Engineer: The target is a gamma-glutamylcyclotransferase from Bacteroidota, possibly a single domain of it: MRDLASIPALIIYGSLAPGESNHSVMDPIKGEWKKATIKGKLQEGGWGSSLGYNGFIPVSSEDAETINCYVLFSEDLPANWDYLDEFEGDGYRRIQTEYELENDQKGIGFIYALNE

The starting design is a 75-residue minibinder: KPDFMDLAGEKAQELGFKTLKEFLDYLEENRDEEGIEEMIDNVAKDAREELSPEEQKRYILQYDFFLRLFKEAIQ

Predicted starting complex, target first:
């Protein structure tokens, strides 16, 4: 059994998610998608808000809300960080945060947060 | 510093749409009207023309996906 902690992970909570308007951006990137949650807040900002997708900000645990999301586990991610960074643009920055899968497994993944 | 999608939103606002989602919804509801595809092309063109040549290269993915998303909505 492969250890998920050893596979690069991207947390996707907005337009790139399965069934959302920009999901096809992820077509070049093969991997496994799993439902998850993260702690933080979604706030107006970045160009995605104009399409109905508020952006993630990290907040203290007392202010944090549970946000439904997906995690993409993909060995293709390191070769595609520049591609994803270019798509998201300067209004977002790639940081790390903790996710929790439906089976209660936790891990650390990358996420595009509002650049503030 | 606005990227291409920020500028596309501004151009849609100049047409009277508060958000790109409002613009997209209007296009879907009026897909059979004359000039709908031209509206998409003009927003994209006007937004791109505000960018320097280097910025146009930097944001080519946003430009391509904007056109794809909006034109697929009227198919």
């Amino acid at each position: 059994m492969r250890d998920l902690a050893s596979i690069p992970a991207l947390i996707i909570y907005g337009s790139l998610a399965p069934g959302e308007s920009n999901h096809s951006v992820m077509d070049p990137i093969k991997g496994e998608w799993k439902k998850a949650t993260i702690k933080g807040k979604l706030q107006e900002g970045g160009w995605g808000s104009s399409l109905g997708y508020n952006g993630f900000i990290p907040v203290s645990s007392e202010d944090a809300e549970t946000i439904n999301c997906y995690v993409l586990f993909s060995e293709d991610l390191p070769a595609n960080w520049d591609y994803l960074d270019e798509f998201e643009g300067d209004g977002y920055r790639r940081i790390q945060t903790e996710y929790e899968l439906e089976n209660d497994q936790k891990g650390i993944g990358f996420i595009y947060a509002l650049n503030e | 510093k606005p990227d291409f999608m920020d500028l596309a939103g501004e151009k849609a606002q100049e047409l009277g749409f508060k958000t790109l989602k409002e613009f997209l919804d209007y296009l879907e509801e009026n897909r059979d009207e004359e000039g709908i595809e031209e509206m998409i092309d003009n927003v994209a063109k006007d937004a791109r023309e505000e960018l320097s040549p280097e910025e146009q290269k930097r944001y080519i993915l946003q430009y391509d996906f904007f056109l794809r998303l909006f034109k697929e909505a009227i198919q």

What does the site look like?

Analyst: On one side, the target's Trp47 meets the binder's Met5, while its Ser50 and Leu51 hold the binder's Thr19 to Lys21 stretch. The binder's fourth helix covers the rest, lying against target Ser21, Val25, Tyr83, Glu86 and Phe87 and reaching Asp90 in a loop. All structures and binding changes here are computed predictions, not laboratory measurements.

Engineer: Each mutant is built on the best design so far, the incumbent, and compared with it. What does glutamate in place of the binder's Arg58 do to binding?

Analyst: It is predicted to impair binding. Arg58, on the fourth helix, forms a salt bridge with the target's Asp90, and the mutant has no reliable placement on the target. Putting one acid opposite another probably turns attraction into repulsion.

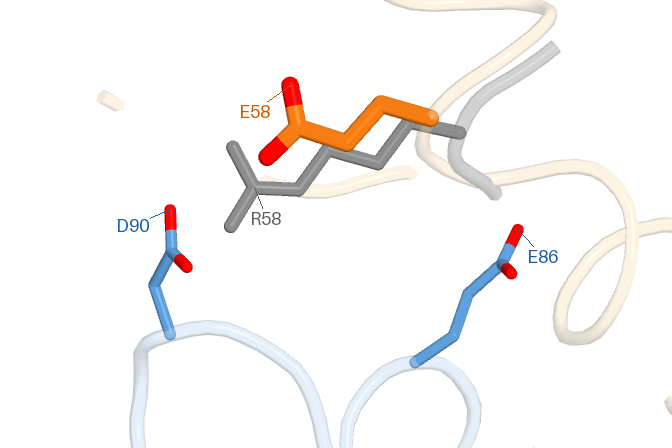
Glutamate in place of Arg58 near target Glu86 and Asp90, with the old side chain gray, the new one orange and target residues blue. Dashes in these pictures mark polar contacts in a single prediction; the text follows the consensus of the predictions, so the two can differ.

Engineer: With methionine in place of Arg58, would binding be weaker or stronger than the incumbent's?

Analyst: Weaker, by prediction, and the pose is again uncertain. Methionine is long but neutral, so it neither repels the target's Asp90 nor pairs with it. This suggests that losing the salt bridge is enough to harm the starting design.

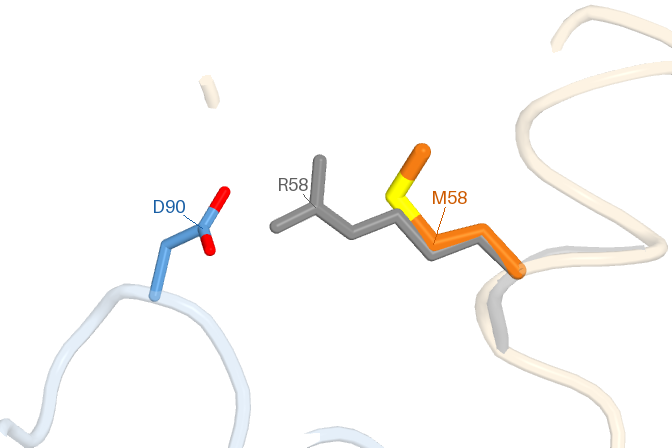
Methionine in place of Arg58, overlaid on the incumbent's pose beside target Asp90.

Engineer: Does phenylalanine in place of Met5, together with arginine in place of Gln62, hurt binding?

Analyst: Yes, it hurts predicted binding. In the incumbent, Met5 on the first helix rests against the target's Trp47, and Gln62 on the fourth hydrogen-bonds to the backbone of target Phe87. Both replacements are larger and may fit poorly, but the mutant has no dependable pose, and this pair cannot separate their effects.

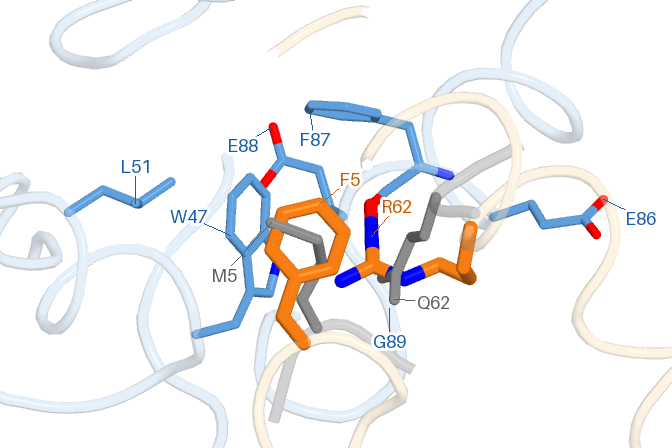
Phenylalanine in place of Met5 and arginine in place of Gln62, with target Trp47, Leu51 and Glu86 to Gly89.

Engineer: With alanine in place of Ile60, does the binder hold the target less or more avidly?

Analyst: Far more avidly, as modelled, and this mutant becomes the incumbent. The contacts don't explain it, since neither residue touches the target consistently. Alanine is small and favors helices, so it may help the fourth helix settle within the binder.

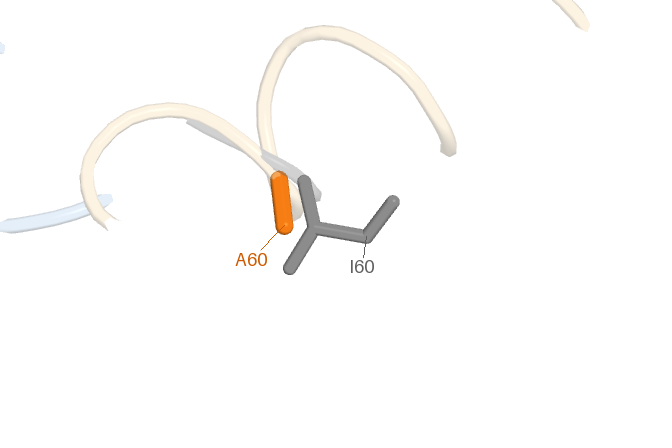
Alanine in place of Ile60, with no target residue near enough to show.

Engineer: With Ala60 carried forward, explain what arginine in place of Gln62 does alone.

Analyst: It greatly impairs predicted binding. The incumbent's Gln62 now lies against the target's Phe87 as well as bonding to its backbone, whereas arginine leaves the complex poorly defined. Arginine can donate hydrogen bonds too, but its extra length and charge probably don't suit such a close approach.

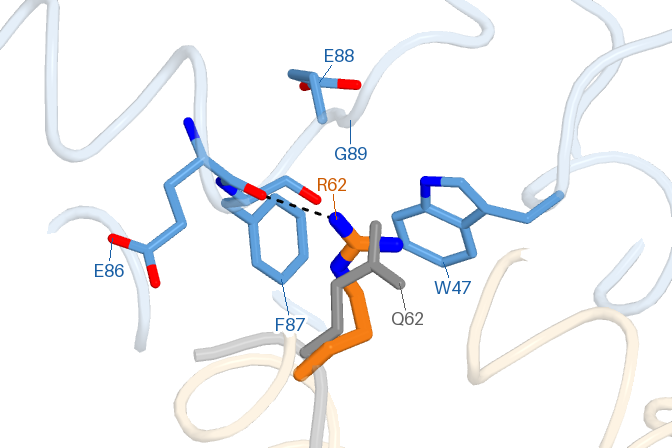
Arginine in place of Gln62, with target Trp47 and Glu86 to Gly89.

Engineer: Would isoleucine in place of Met5 make binding weaker or stronger?

Analyst: Much weaker, the prediction says, with no convincing bound arrangement. Both residues are hydrophobic, so that property alone seems insufficient. Methionine's flexible, unbranched chain can follow the ring of the target's Trp47 in a way that stiff, branched isoleucine may not.

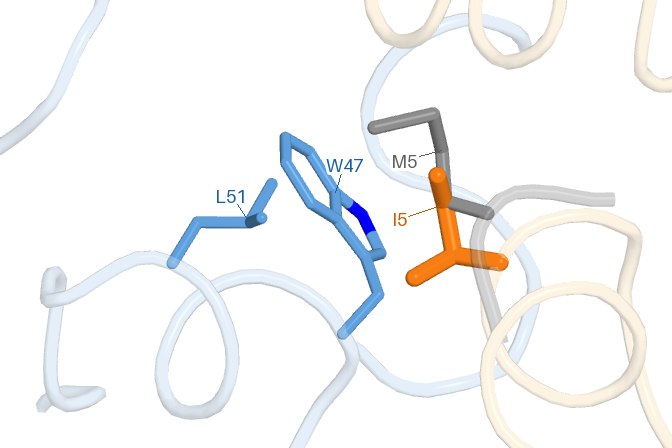
Isoleucine in place of Met5, beside target Trp47 and Leu51.

Engineer: Does lysine in place of Arg58, with serine in place of Gln62, hurt binding?

Analyst: Yes, computed binding suffers badly. The original residues engage the target's Asp90 and Phe87 respectively, and the mutant cannot be placed with confidence. Lysine keeps the charge and serine stays polar, but both are shorter, so reach may be the trouble. Either mutation could be responsible.

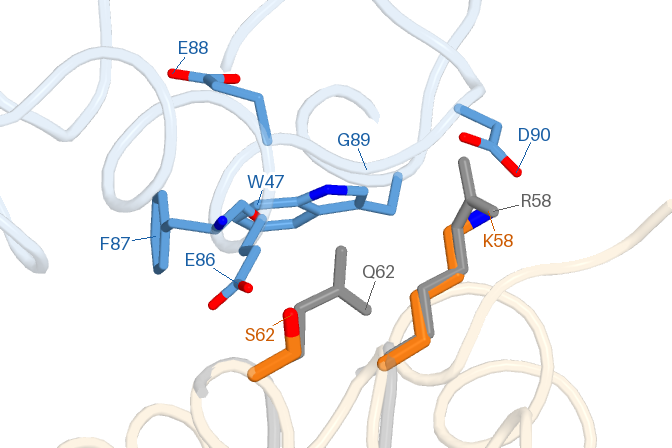
Lysine in place of Arg58 and serine in place of Gln62, overlaid on the incumbent's pose with target Trp47 and Glu86 to Asp90.

Engineer: Is binding less or more avid with serine in place of Lys1?

Analyst: More avid, by prediction, so Ser1 joins Ala60 in the incumbent. This is the loop at the binder's amino terminus, where neither lysine nor serine keeps a lasting hold on the target. The contacts offer no reason for the gain.

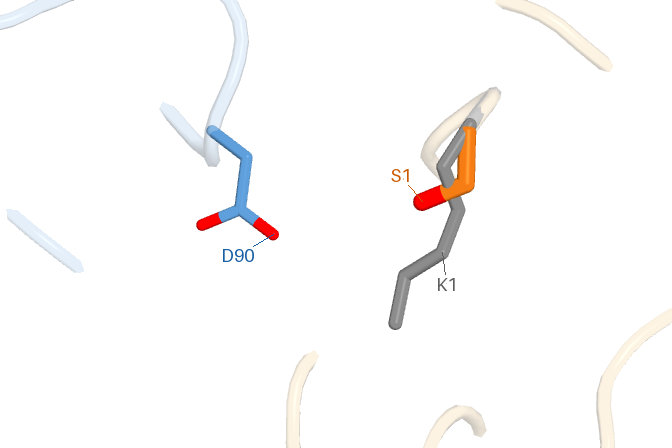
Serine in place of Lys1, with target Asp90.

Engineer: What does tyrosine in place of Met5 do to binding?

Analyst: It is expected to impair binding severely. An aromatic ring might in principle stack on the target's Trp47, where methionine lies, but no trustworthy pose emerges. The space may be too tight for a rigid ring bearing a hydroxyl.

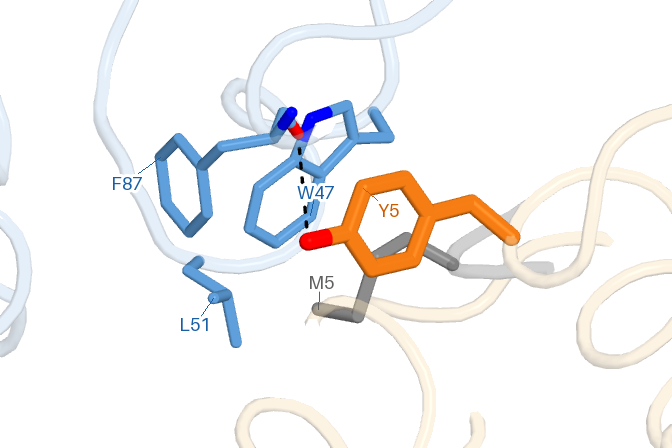
Tyrosine in place of Met5, among target Trp47, Leu51 and Phe87.

Engineer: Take arginine in place of Tyr59 and glutamate in place of Arg68. Would that mutant bind more weakly or more strongly?

Analyst: More strongly, as predicted, and both mutations are kept. On the fourth helix, Tyr59's hydrogen bond to the target's Asp90 becomes a salt bridge from Arg59. Further along, Arg68 only grazes target Ser24 and Asp27, whereas Glu68 hydrogen-bonds to Ser24.

Other contacts shift too. The binder's Arg58 loses its salt bridge to Asp90, so that pairing appears dispensable here. The binder's Asp3 settles against target Trp47 and Gly89 and bonds to the backbone of Asp90. This comparison alone cannot credit either mutation.

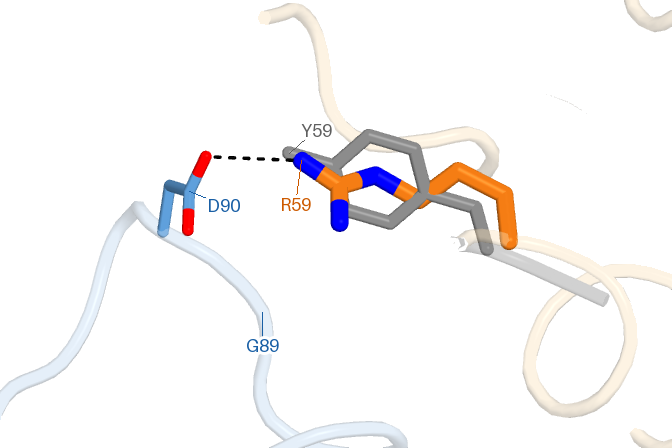
Arginine in place of Tyr59, with target Gly89 and Asp90.

Engineer: Does putting arginine back in place of Glu68 hurt binding?

Analyst: Yes, it sharply lowers predicted binding. The hydrogen bond to the target's Ser24 gives way to a glancing touch. Because the binder keeps Arg59, this isolates Glu68 as important to the incumbent, plausibly because its carboxylate is a good acceptor for that bond.

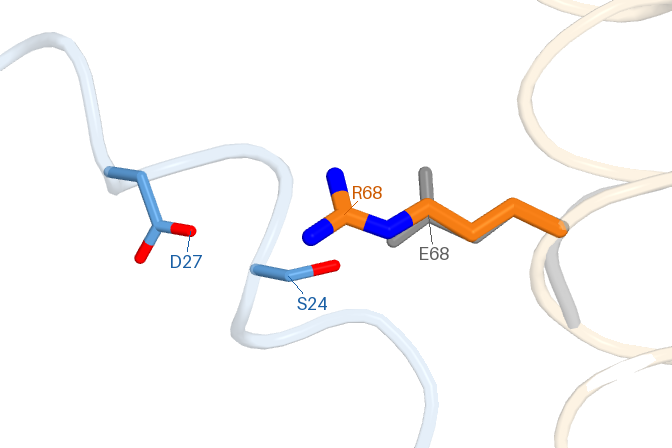
Arginine in place of Glu68, near target Ser24 and Asp27.

Engineer: With histidine in place of Lys21 and phenylalanine in place of Gln62, is the target bound less or more avidly?

Analyst: Far less avidly in the prediction, which settles on no clear pose. Lys21, on the binder's second helix, touches target Leu51 and shares a backbone hydrogen bond with target Ser50, a bond histidine could in principle keep. Phenylalanine's side chain cannot replace glutamine's bond to target Phe87. That makes position 62 the likelier culprit, though the two mutations aren't separated.

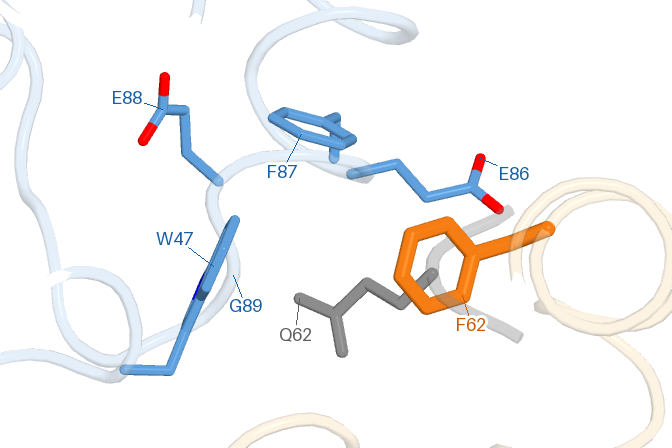
Phenylalanine in place of Gln62, overlaid on the incumbent's pose with target Trp47 and Glu86 to Gly89.

Engineer: Explain the effect of valine in place of Leu7 combined with lysine in place of Leu20.

Analyst: Together they greatly impair modelled binding and leave the binder's position in doubt. Leu20 opens the second helix, nestling against the target's Ser50 and Leu51 while its backbone hydrogen-bonds to Ser50. Lysine would bring a charge into that snug contact. Leu7 has no stable contact with the target, but valine could unsettle the first helix, so both may contribute.

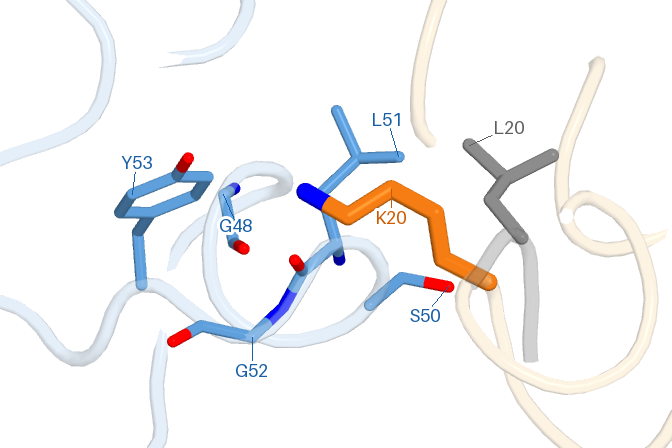
Lysine in place of Leu20, overlaid on the incumbent's pose near target Ser50, Leu51 and Tyr53.

Engineer: Would asparagine in place of Arg59 give weaker or stronger binding?

Analyst: Stronger, as computed, and Asn59 enters the incumbent. It gives up the salt bridge with the target's Asp90 and makes no persistent contact of its own. Instead, the binder's Ser1 now touches Asp90 and hydrogen-bonds to it. The binder's Gln62 stops leaning on target Phe87 but keeps its hydrogen bond. A shorter residue at 59 may leave room for the amino terminus to approach the target loop.

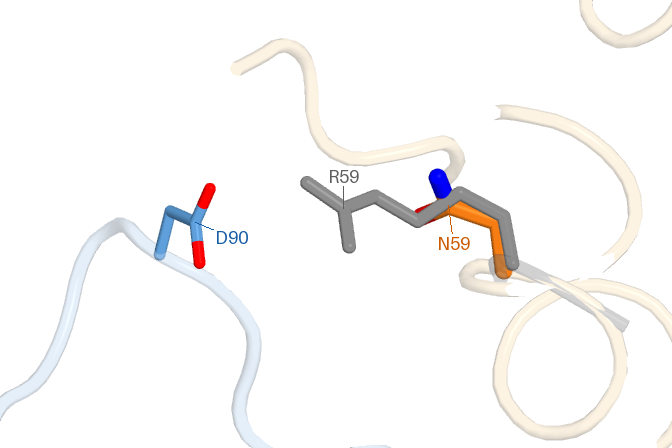
Asparagine in place of Arg59, with target Asp90.

Engineer: Does glutamate in place of Thr19 hurt binding?

Analyst: Yes, predicted binding falls. Either residue, in the loop before the second helix, rests on the target's Ser50. The losses lie elsewhere: binder Ser1 no longer packs against target Asp90, nor binder Leu69 against target Leu51. The longer, charged side chain may shift how the binder sits.

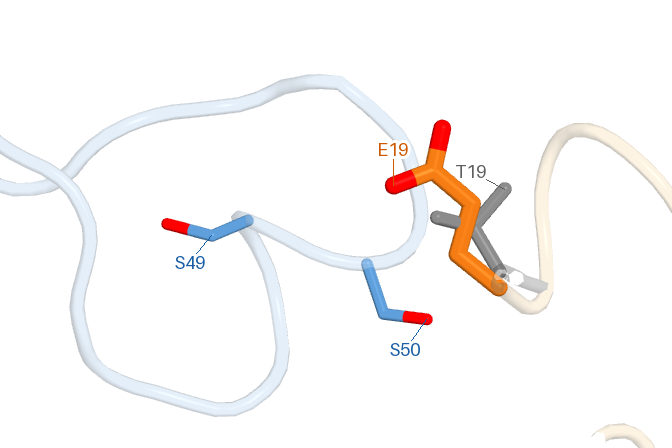
Glutamate in place of Thr19, beside target Ser49 and Ser50.

Engineer: Does the mutant with lysine in place of Asp3 bind less or more avidly?

Analyst: Much less avidly, by prediction, with no secure placement. From the binder's opening loop, Asp3 touches target Trp47 and Gly89 and hydrogen-bonds to the backbone of Asp90 and Gly91. A short carboxylate suits backbone amide groups, and lysine's side chain cannot accept their hydrogen bonds. That probably outweighs any attraction to the target's nearby acids.

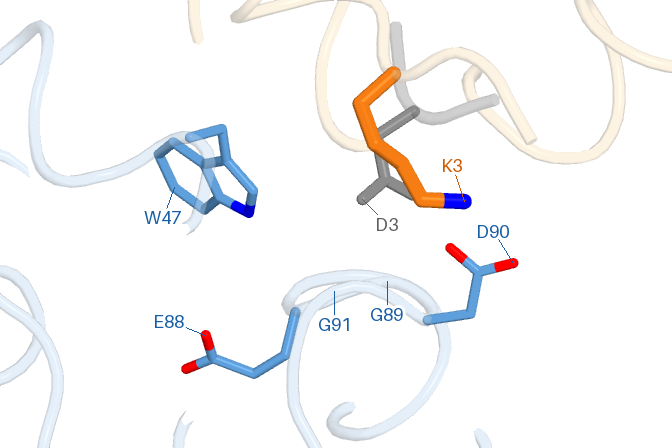
Lysine in place of Asp3, with target Trp47 and Glu88 to Gly91.

Engineer: What do phenylalanine in place of Arg58 and histidine in place of Leu61 do to binding?

Analyst: They are predicted to impair it heavily, and the bound arrangement becomes unreliable. By now the binder's Arg58 only brushes target Glu86, while its Leu61 fits against target Tyr83, Glu86 and Phe87. A more polar histidine on that largely aromatic patch is a plausible cause, though a role for the phenylalanine can't be excluded.

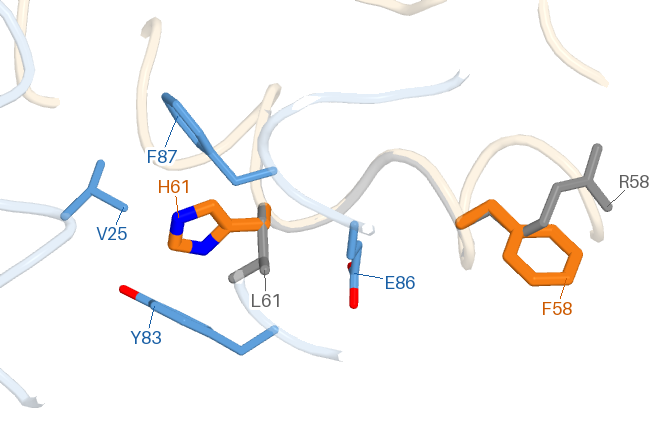
Phenylalanine in place of Arg58 and histidine in place of Leu61, overlaid on the incumbent's pose with target Val25, Tyr83, Glu86 and Phe87.

Engineer: Would serine in place of Met5 leave binding weaker or stronger?

Analyst: Far weaker, as modelled, and without a well-defined pose. Serine is probably too short and polar to cover the target's Trp47 as methionine does. Taken with isoleucine and tyrosine, it suggests that this position needs both nonpolar reach and flexibility.

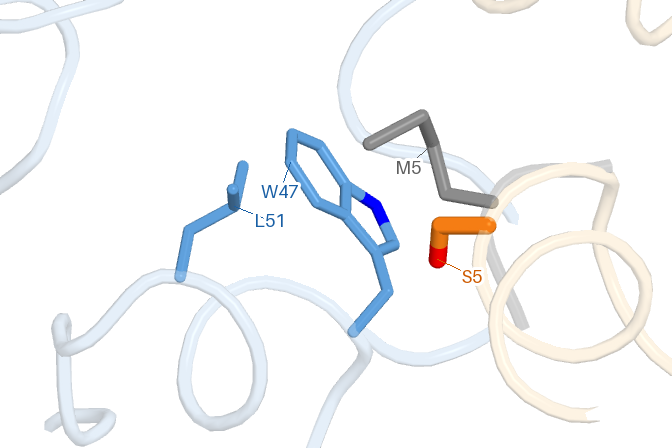
Serine in place of Met5, overlaid on the incumbent's pose beside target Trp47 and Leu51.

Engineer: Does aspartate in place of Glu68 hurt binding?

Analyst: Yes, it is expected to hurt. The charge is unchanged, but the hydrogen bond to the target's Ser24 disappears and no regular contact replaces it. Aspartate is one methylene shorter and apparently cannot span the gap.

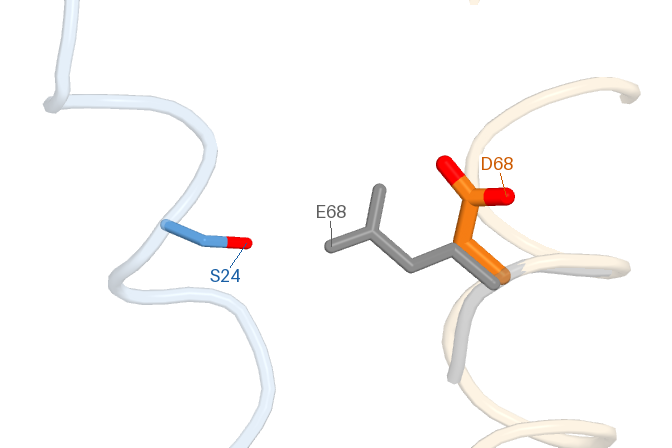
Aspartate in place of Glu68, with target Ser24.

Engineer: Which design comes out best overall?

Analyst: The one with serine in place of Lys1, asparagine in place of Tyr59, alanine in place of Ile60 and glutamate in place of Arg68. Its predicted binding is far better than the starting design's, and its interface is modelled with confidence.

Its sequence is: SPDFMDLAGEKAQELGFKTLKEFLDYLEENRDEEGIEEMIDNVAKDAREELSPEEQKRNALQYDFFLELFKEAIQ

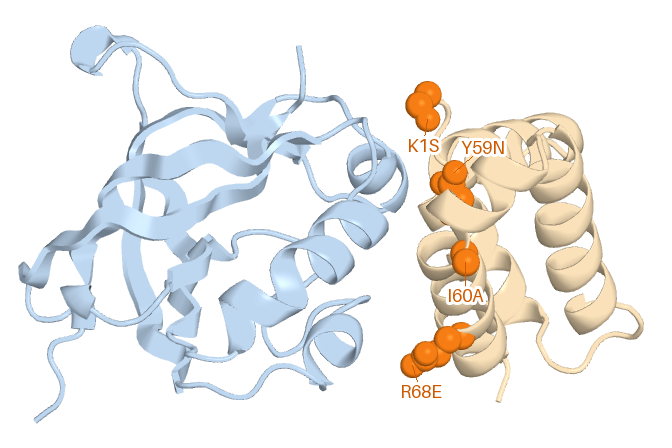
The whole final complex, with the target pale blue, the binder pale orange and the side chains that differ from the start as orange spheres.

Engineer: What does this target want from a binder?

Analyst: The predictions favor well-fitted nonpolar side chains at the center. Flexible Met5 lies on the target's Trp47, with the binder's Asp6 alongside. On the fourth helix, Leu61 and Phe65 cover the patch around target Val25, Tyr83 and Phe87, while Leu69 and Phe70 meet target Leu51. The binder's Leu20 and Lys21 also touch Leu51 and pair their backbone with target Ser50, next to a preferred threonine at binder position 19. Support for Leu20, Lys21 and Leu61 comes from paired mutations, and for Asp6, Phe65, Leu69 and Phe70 from modelled contacts alone.

Around that center, they favor polar groups of suitable length: Asp3 for the backbone of target Asp90 and Gly91, Gln62 for the backbone of target Phe87, Glu68 for target Ser24, and Ser1 for target Asp90. They also prefer alanine to isoleucine at binder position 60 and asparagine to arginine at 59, although neither preferred residue steadily touches the target.

They disfavor branched, aromatic or small polar residues at binder position 5, lysine at 3, glutamate at 19, arginine at 62 or 68, and a shortened acid at 68. Despite the acids in this site, the predictions favor close fit and well-placed hydrogen bonds over added positive charge.